# Editing a minibinder against a Staphylococcus late competence protein

The target is a late competence protein from Staphylococcus, possibly a single domain of it: MKLLFKNIFDKAIHENVTDVHFIPNQNKVKIKFRKKAFLVTVETIETNTYKKLLTYMKYQAGLDVSKHNAAQSGRYAYKLKQLYYLRISTLPLSLGYESCVVRIIPQYFQKQQKFKVSINYSN

The starting design is a 77-residue minibinder: SSEEEEVSSEEEAALRKRFARRLRKLFMKMLEELLDDDDEDEEEDRPVYRAHVNQSLPSMSVAELAEALRILEAAQQ

The predicted pose of the binder on its target:
């Protein structure tokens, strides 16, 4: 599951996606990327694959992996070239399984580099 | 069981009703954005999603509704 997670979220980060939606549809789960005003379906995975991926995400974000009928939200610090906080949220309002939305929130590595060049304040 | 928390129970019921109404509204709006009109599977599923939401909301606690609202409202920012 770690490799599948990495493939989805590295692509999302590279494409400047703000939100990744996992939308169950009984037997399949559609993965959609929000790019500004647009949602684009980028992949469809099997529900059993999604269940494993969602368990991985819940564990990383400190969510209750056994709860499927309640909305939950947590944060996962994801390191790529810079640090991103992934706000991982689940909703029990979907077909066949709970849905998930992940907001990608960049941490300011650029501000850390800016502090190395500028003493304390950059403005 | 006694109604020893009558004030808290009335406040909870009022909040629950308010949160459920708003959550349904936001979720229906989200479904409209998430589901592609040109995708037959998604269009066939739209009324089933709506039915599932209507069945699920009455069983949610105030805390569950509030958390779901935070998730959906954050997605709209």
């Amino acid at each position: 599951m770690k490799l599948l997670f990495k493939n989805i979220f590295d692509k999302a980060i590279h494409e400047n996606v703000t939100d990744v939606h996992f939308i169950p549809n009984q037997n399949k789960v559609k993965i959609k990327f929000r790019k500004k005003a647009f949602l684009v379906t980028v992949e469809t995975i099997e529900t059993n694959t999604y269940k494993k991926l969602l368990t991985y995400m819940k564990y990383q974000a400190g969510l209750d992996v056994s709860k499927h009928n309640a909305a939950q939200s947590g944060r996962y610090a994801y390191k790529l070239k810079q640090l991103y906080y992934l706000r991982i949220s689940t909703l029990p309002l979907s077909l066949g399984y709970e849905s998930c939305v992940v907001r990608i929130i960049p941490q300011y590595f650029q501000k850390q580099q800016k502090f190395k060049v500028s003493i304390n304040y950059s403005n | 069981s006694s109604e020893e928390e009558e004030v808290s129970s009335e406040e909870e019921a009022a909040l629950r009703k308010r949160f459920a109404r708003r959550l349904r509204k936001l979720f229906m709006k989200m479904l409209e954005e998430l589901l592609d009109d040109d995708d037959e599977d998604e269009e066939e599923d739209r009324p089933v999603y709506r039915a599932h939401v209507n069945q699920s909301l009455p069983s949610m606690s105030v805390a569950e509704l509030a958390e779901a609202l935070r998730i959906l409202e954050a997605a709209q920012q």

Its first helix rests against target L93 through L23 and F27, and against H21, I23 and L39 through L34. Binder E33, D39 and E42 form salt bridges with basic target residues. The second helix runs past the target's N25 and its L93–L95 loop, while the third reaches target A71, Q72 and R103.

All structures and effects on binding described here come from a prediction model, not from laboratory measurement. Each variant is compared with its parent, the best design up to that point.

## 1. E42W

Binder E42, in the second helix, forms salt bridges with target K30 and K32. What happens when tryptophan takes its place?

Result: Predicted affinity decreases sharply, and the variant has no reliable placement. A neutral ring cannot pair with the lysines' charges, which probably explains the loss.

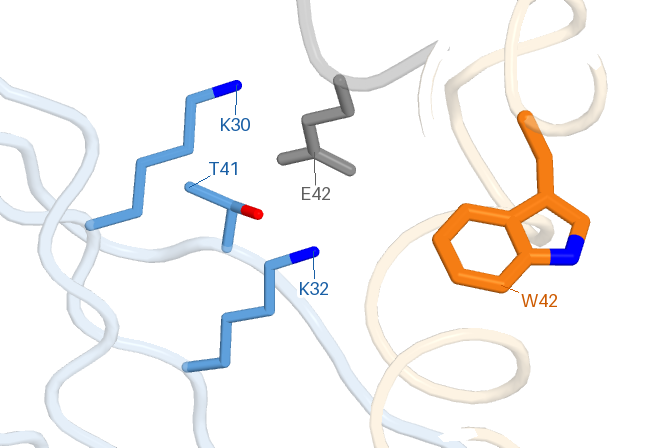
E42W laid onto the parent's pose near target K30, K32 and T41, with the old side chain gray, the new one orange and target residues blue. Only one of the repeated predictions is pictured each time, with dashes for its possible hydrogen bonds; the description keeps to bonds found in a majority of the models.

## 2. F27P

Binder F27 lies against target L93. How does proline fare at this first-helix position?

Result: The variant ranks far worse, with no dependable pose. Proline lacks a backbone amide hydrogen and may distort the helix as well as removing the aromatic contact.

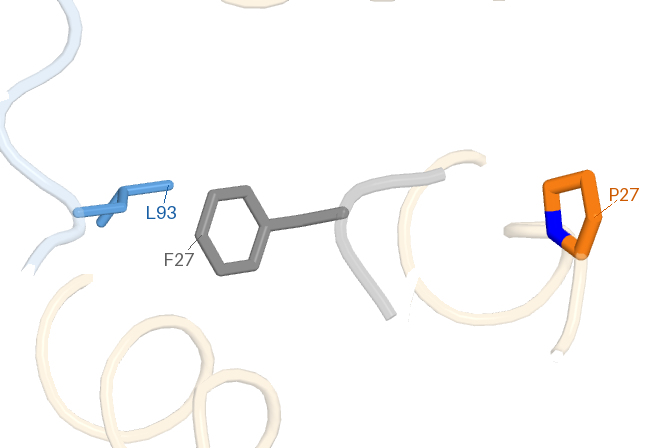
F27P overlaid on the parent's pose beside target L93.

## 3. M60F

M60, in a binder loop, only grazes target L93. What does phenylalanine do here?

Result: It comes out behind in the prediction, and its position on the target is uncertain. A rigid ring may fit less easily than methionine, though so faint a contact explains little.

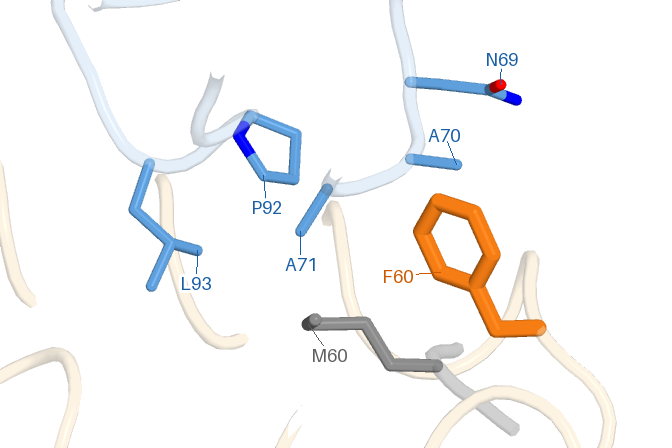
M60F overlaid on the parent's pose near target A71, P92 and L93.

## 4. F27L

Binder F27 meets target L93 with an aromatic ring. How does leucine compare?

Result: The modelled interface deteriorates badly, leaving no trustworthy pose. Leucine is also hydrophobic, so its shorter, branched shape may be the difficulty.

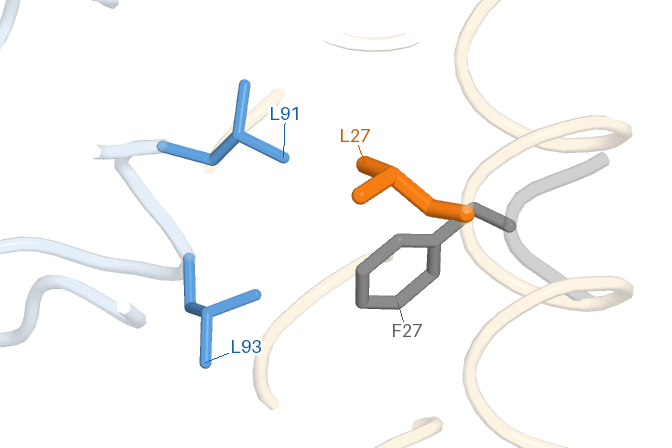
F27L with target L91 and L93.

## 5. F27Y

Tyrosine keeps the ring that binder F27 sets against target L93 and adds a hydroxyl. What follows?

Result: This variant also ranks far worse and cannot be placed with confidence. The hydroxyl may be awkward to accommodate in nonpolar surroundings.

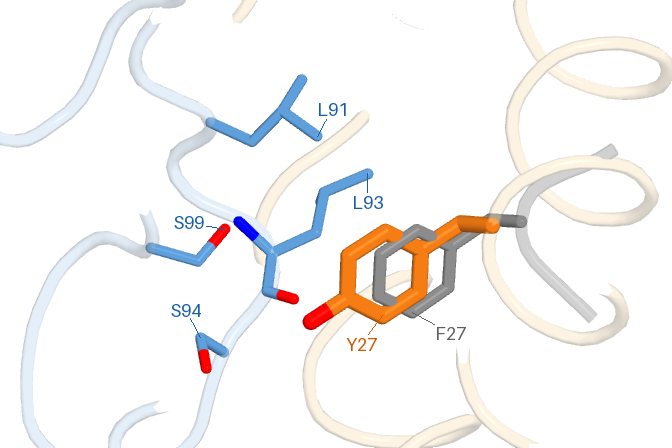
F27Y overlaid on the parent's pose near target L91, L93, S94 and S99.

## 6. H52L

Binder H52, in the second helix, touches target L93 and S94 and hydrogen-bonds to the S94 backbone. What if it becomes leucine?

Result: The edit is predicted to destabilize the complex greatly, and no clear pose emerges. Leucine's side chain cannot make the hydrogen bond, a likely cause.

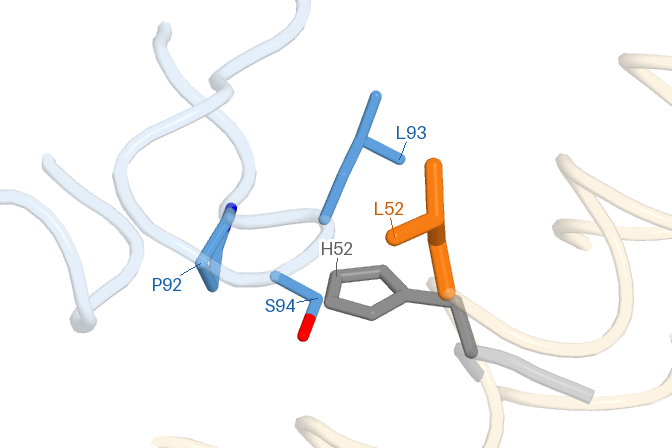
H52L with target P92, L93 and S94.

## 7. L23K

Binder L23 sits against target L93 from the first helix. What is the effect of lysine?

Result: The variant falls far behind in the prediction, without a settled binding position. A charge is presumably costly beside a hydrophobic side chain.

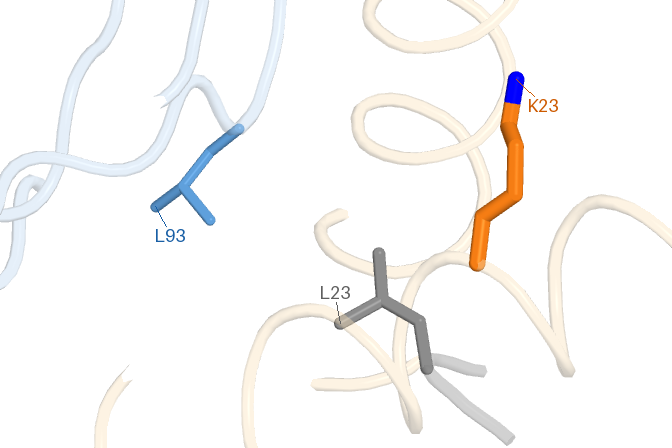
L23K beside target L93.

## 8. L34Y

Binder L34 contacts target H21, I23 and L39, and its backbone hydrogen-bonds to K32. How does tyrosine fare?

Result: Predicted affinity is essentially unchanged, and the starting design remains the parent. Y34 keeps those contacts and adds a hydrogen bond to target H21, but binder A75 loses its backbone bond to target R103. Gain and loss may cancel.

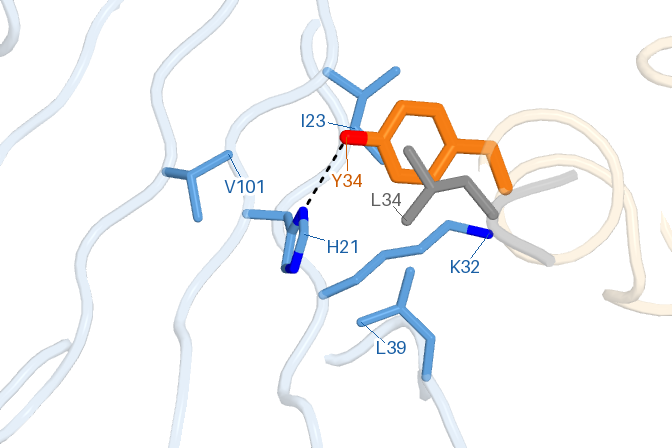
L34Y among target H21, I23, K32, L39 and V101.

## 9. F27M

What happens when methionine replaces binder F27 against target L93?

Result: The variant ranks better and becomes the parent. M27 still contacts L93, while binder L23 loses its contact there, so the contacts alone do not explain the gain. A flexible, unbranched chain may fit in a way that proline, leucine and the aromatic rings cannot.

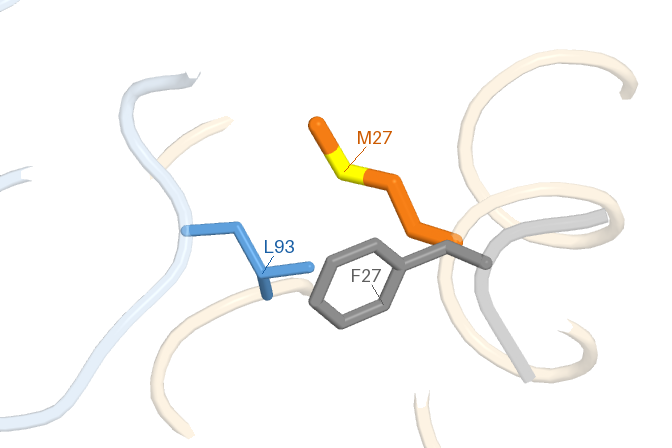
F27M beside target L93.

## 10. M60Q

In this parent, binder M60 has no lasting contact with the target. What does glutamine change?

Result: Predicted affinity decreases steeply, and the pose becomes unreliable. Target contacts offer no explanation. Since phenylalanine also lost ground, methionine may support the binder's own fold.

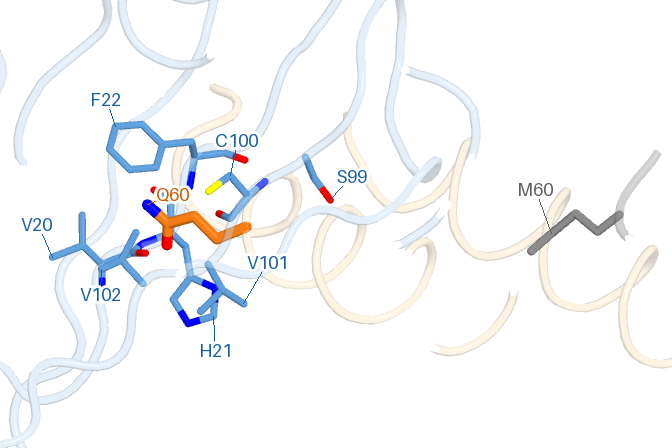
M60Q overlaid on the parent's pose near target H21, F22, S99 and V101.

## 11. L35K

Binder L35, in the loop after the first helix, just brushes target K32. How does lysine do here?

Result: It ranks far worse, with no credible placement. Repulsion from target K32 is plausible, as is the loss of hydrophobic packing within the binder.

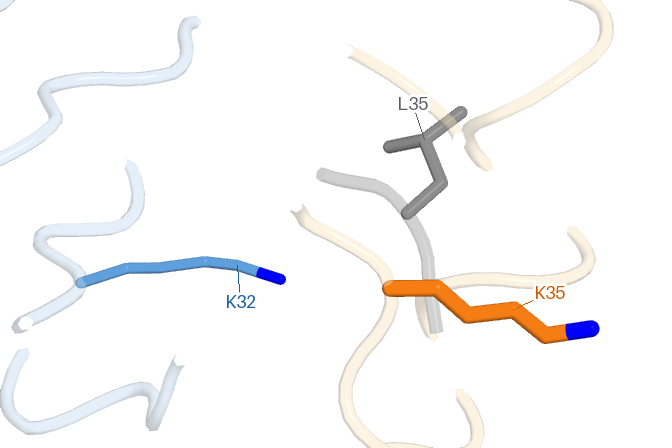
L35K beside target K32.

## 12. V53W

Binder V53, in the second helix, makes only glancing contact with target L93. What does a much larger tryptophan bring?

Result: The variant comes out behind in the prediction. W53 does settle against L93 and hydrogen-bond to its backbone, so the new contacts do not account for the outcome. Its bulk may strain the surrounding packing.

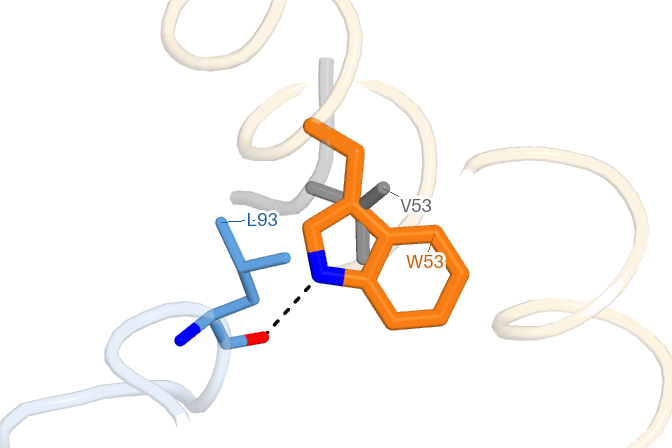
V53W beside target L93.

## 13. V48R/I71V/A75I

Binder V48 touches target L95. In the third helix, binder I71 contacts target A71, Q72 and S73, and binder A75 makes a backbone hydrogen bond to target R103. How do these edits fare together?

Result: The modelled interface improves greatly, and all three carry forward. R48 and V71 keep their predecessors' contacts. I75 retains the backbone bond and now reaches target S89, L91 and V101, while binder Y49 gains contact with target N25. Isoleucine covering a largely nonpolar patch is a plausible contribution, but no edit is tested alone, so credit stays with the set.

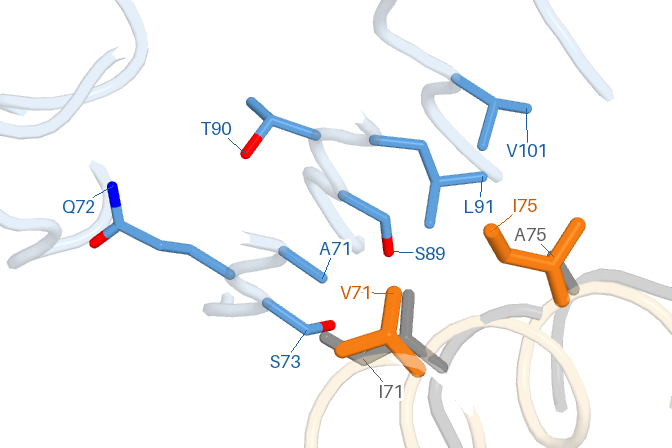
I71V/A75I with target A71, Q72, S73, S89, L91 and V101.

## 14. H52S

Binder H52 now contacts target S94 and L95 and still hydrogen-bonds to the S94 backbone. What happens with serine, small and polar?

Result: Predicted affinity decreases. S52 keeps the hydrogen bond but loses the packing, and binder M30 and L31 lose contact with target L93. Together with H52L, this suggests that the position needs both bulk and hydrogen bonding.

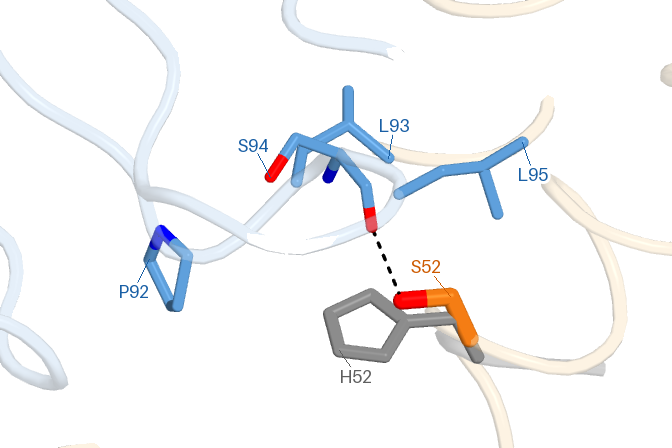
H52S with target P92, L93, S94 and L95.

## 15. E33D/V71A/A74M

Binder E33 lightly touches target R34 and L39, binder V71 contacts target A71, Q72 and S73, and binder A74 skims target R87 and R103. What does changing all three do?

Result: The combination is predicted to destabilize the complex severely. Yet D33 forms a salt bridge with target R34, M74 contacts target S73 and R87 and bonds to R87 through the backbone, and binder L72 gains target L91. The new alanine at binder position 71 only grazes target A71 and L91. That lost packing may outweigh the gains, but the edits cannot be separated.

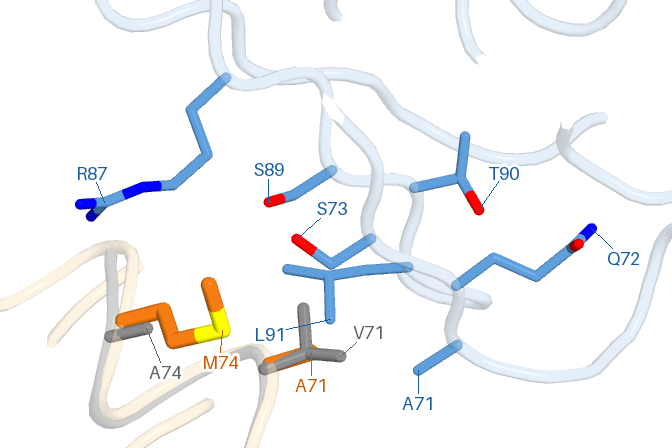
V71A/A74M with target A71, Q72, S73, R87 and L91.

## 16. M30H

Binder M30, in the first helix, lies against target L91 and L93. How does histidine compare?

Result: The variant comes out ahead in the prediction and becomes the parent. H30 itself has only faint contact with target H21, L91 and V101. Binder H52 gains target L93 and binder L72 gains target L91, while binder L31, Y49 and V71 lose target L93, N25 and S73, respectively. The benefit may come from neighbours repacking, though these mixed changes do not settle it.

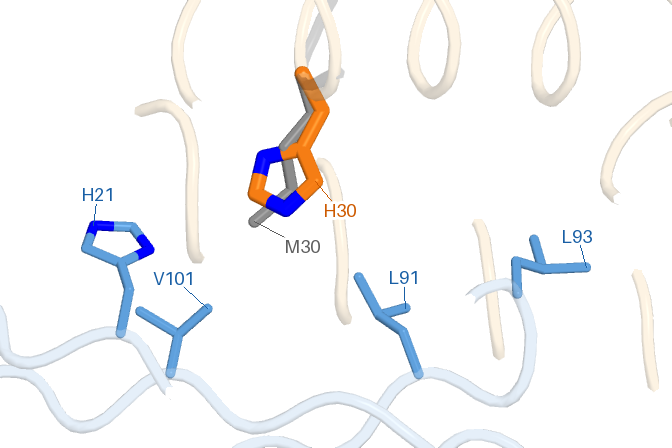
M30H among target H21, L91, L93 and V101.

## 17. E42R

Binder E42 still pairs with target K30 and K32. What follows when arginine reverses its charge?

Result: The modelled interface deteriorates sharply. R42 finds no stable partner, and binder Y49 loses contact with target I23. As with tryptophan, losing the salt bridges is the likely cause, perhaps compounded by repulsion.

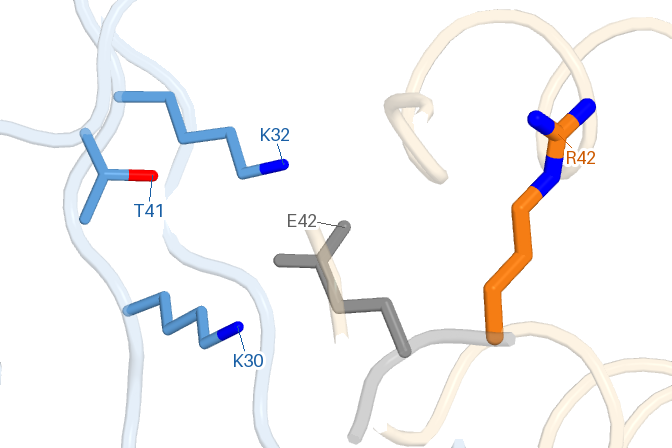
E42R near target K30, K32 and T41.

## What this target wants

The best design carries F27M/M30H/V48R/I71V/A75I. It ranks far better than the start, and its interface is predicted with confidence.

Final sequence: SSEEEEVSSEEEAALRKRFARRLRKLMMKHLEELLDDDDEDEEEDRPRYRAHVNQSLPSMSVAELAEALRVLEAIQQ

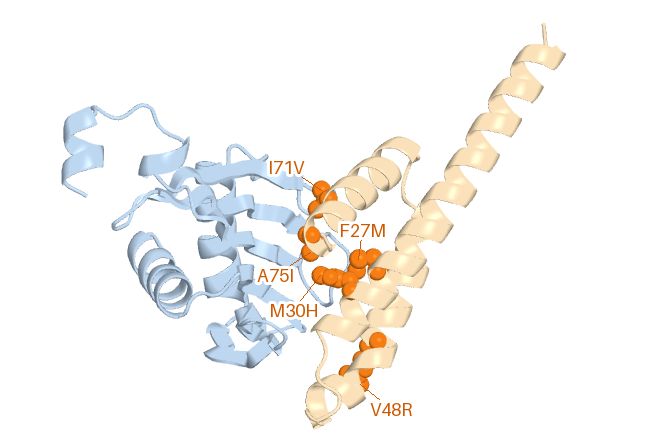
The final complex, with the target pale blue, the binder pale orange and side chains that differ from the start as orange spheres.

The predictions favor an acidic side chain at binder position 42, facing target K30 and K32, with binder D39 also pairing with K30. Around target L93 they favor closely fitted shapes: methionine at binder 27, and histidine at 52, which both packs and bonds to the target's S94 backbone. Leucine or tyrosine at binder 34 covers target H21, I23 and L39. Histidine is preferred to methionine at binder 30, for uncertain reasons.

Binder R48, V71 and I75 are favored as a group, touching target L95, A71/Q72 and the S89/L91/V101 patch, respectively. Binder D45 and Y49 add hydrogen bonds to target N25 and the P24 backbone, though neither is varied.

The predictions argue against tryptophan or arginine at binder 42; proline, leucine or tyrosine at 27; leucine or serine at 52; lysine at 23 or 35; tryptophan at 53; and the E33D/V71A/A74M combination. They also favor keeping binder M60, a reminder that a residue with little target contact can still matter.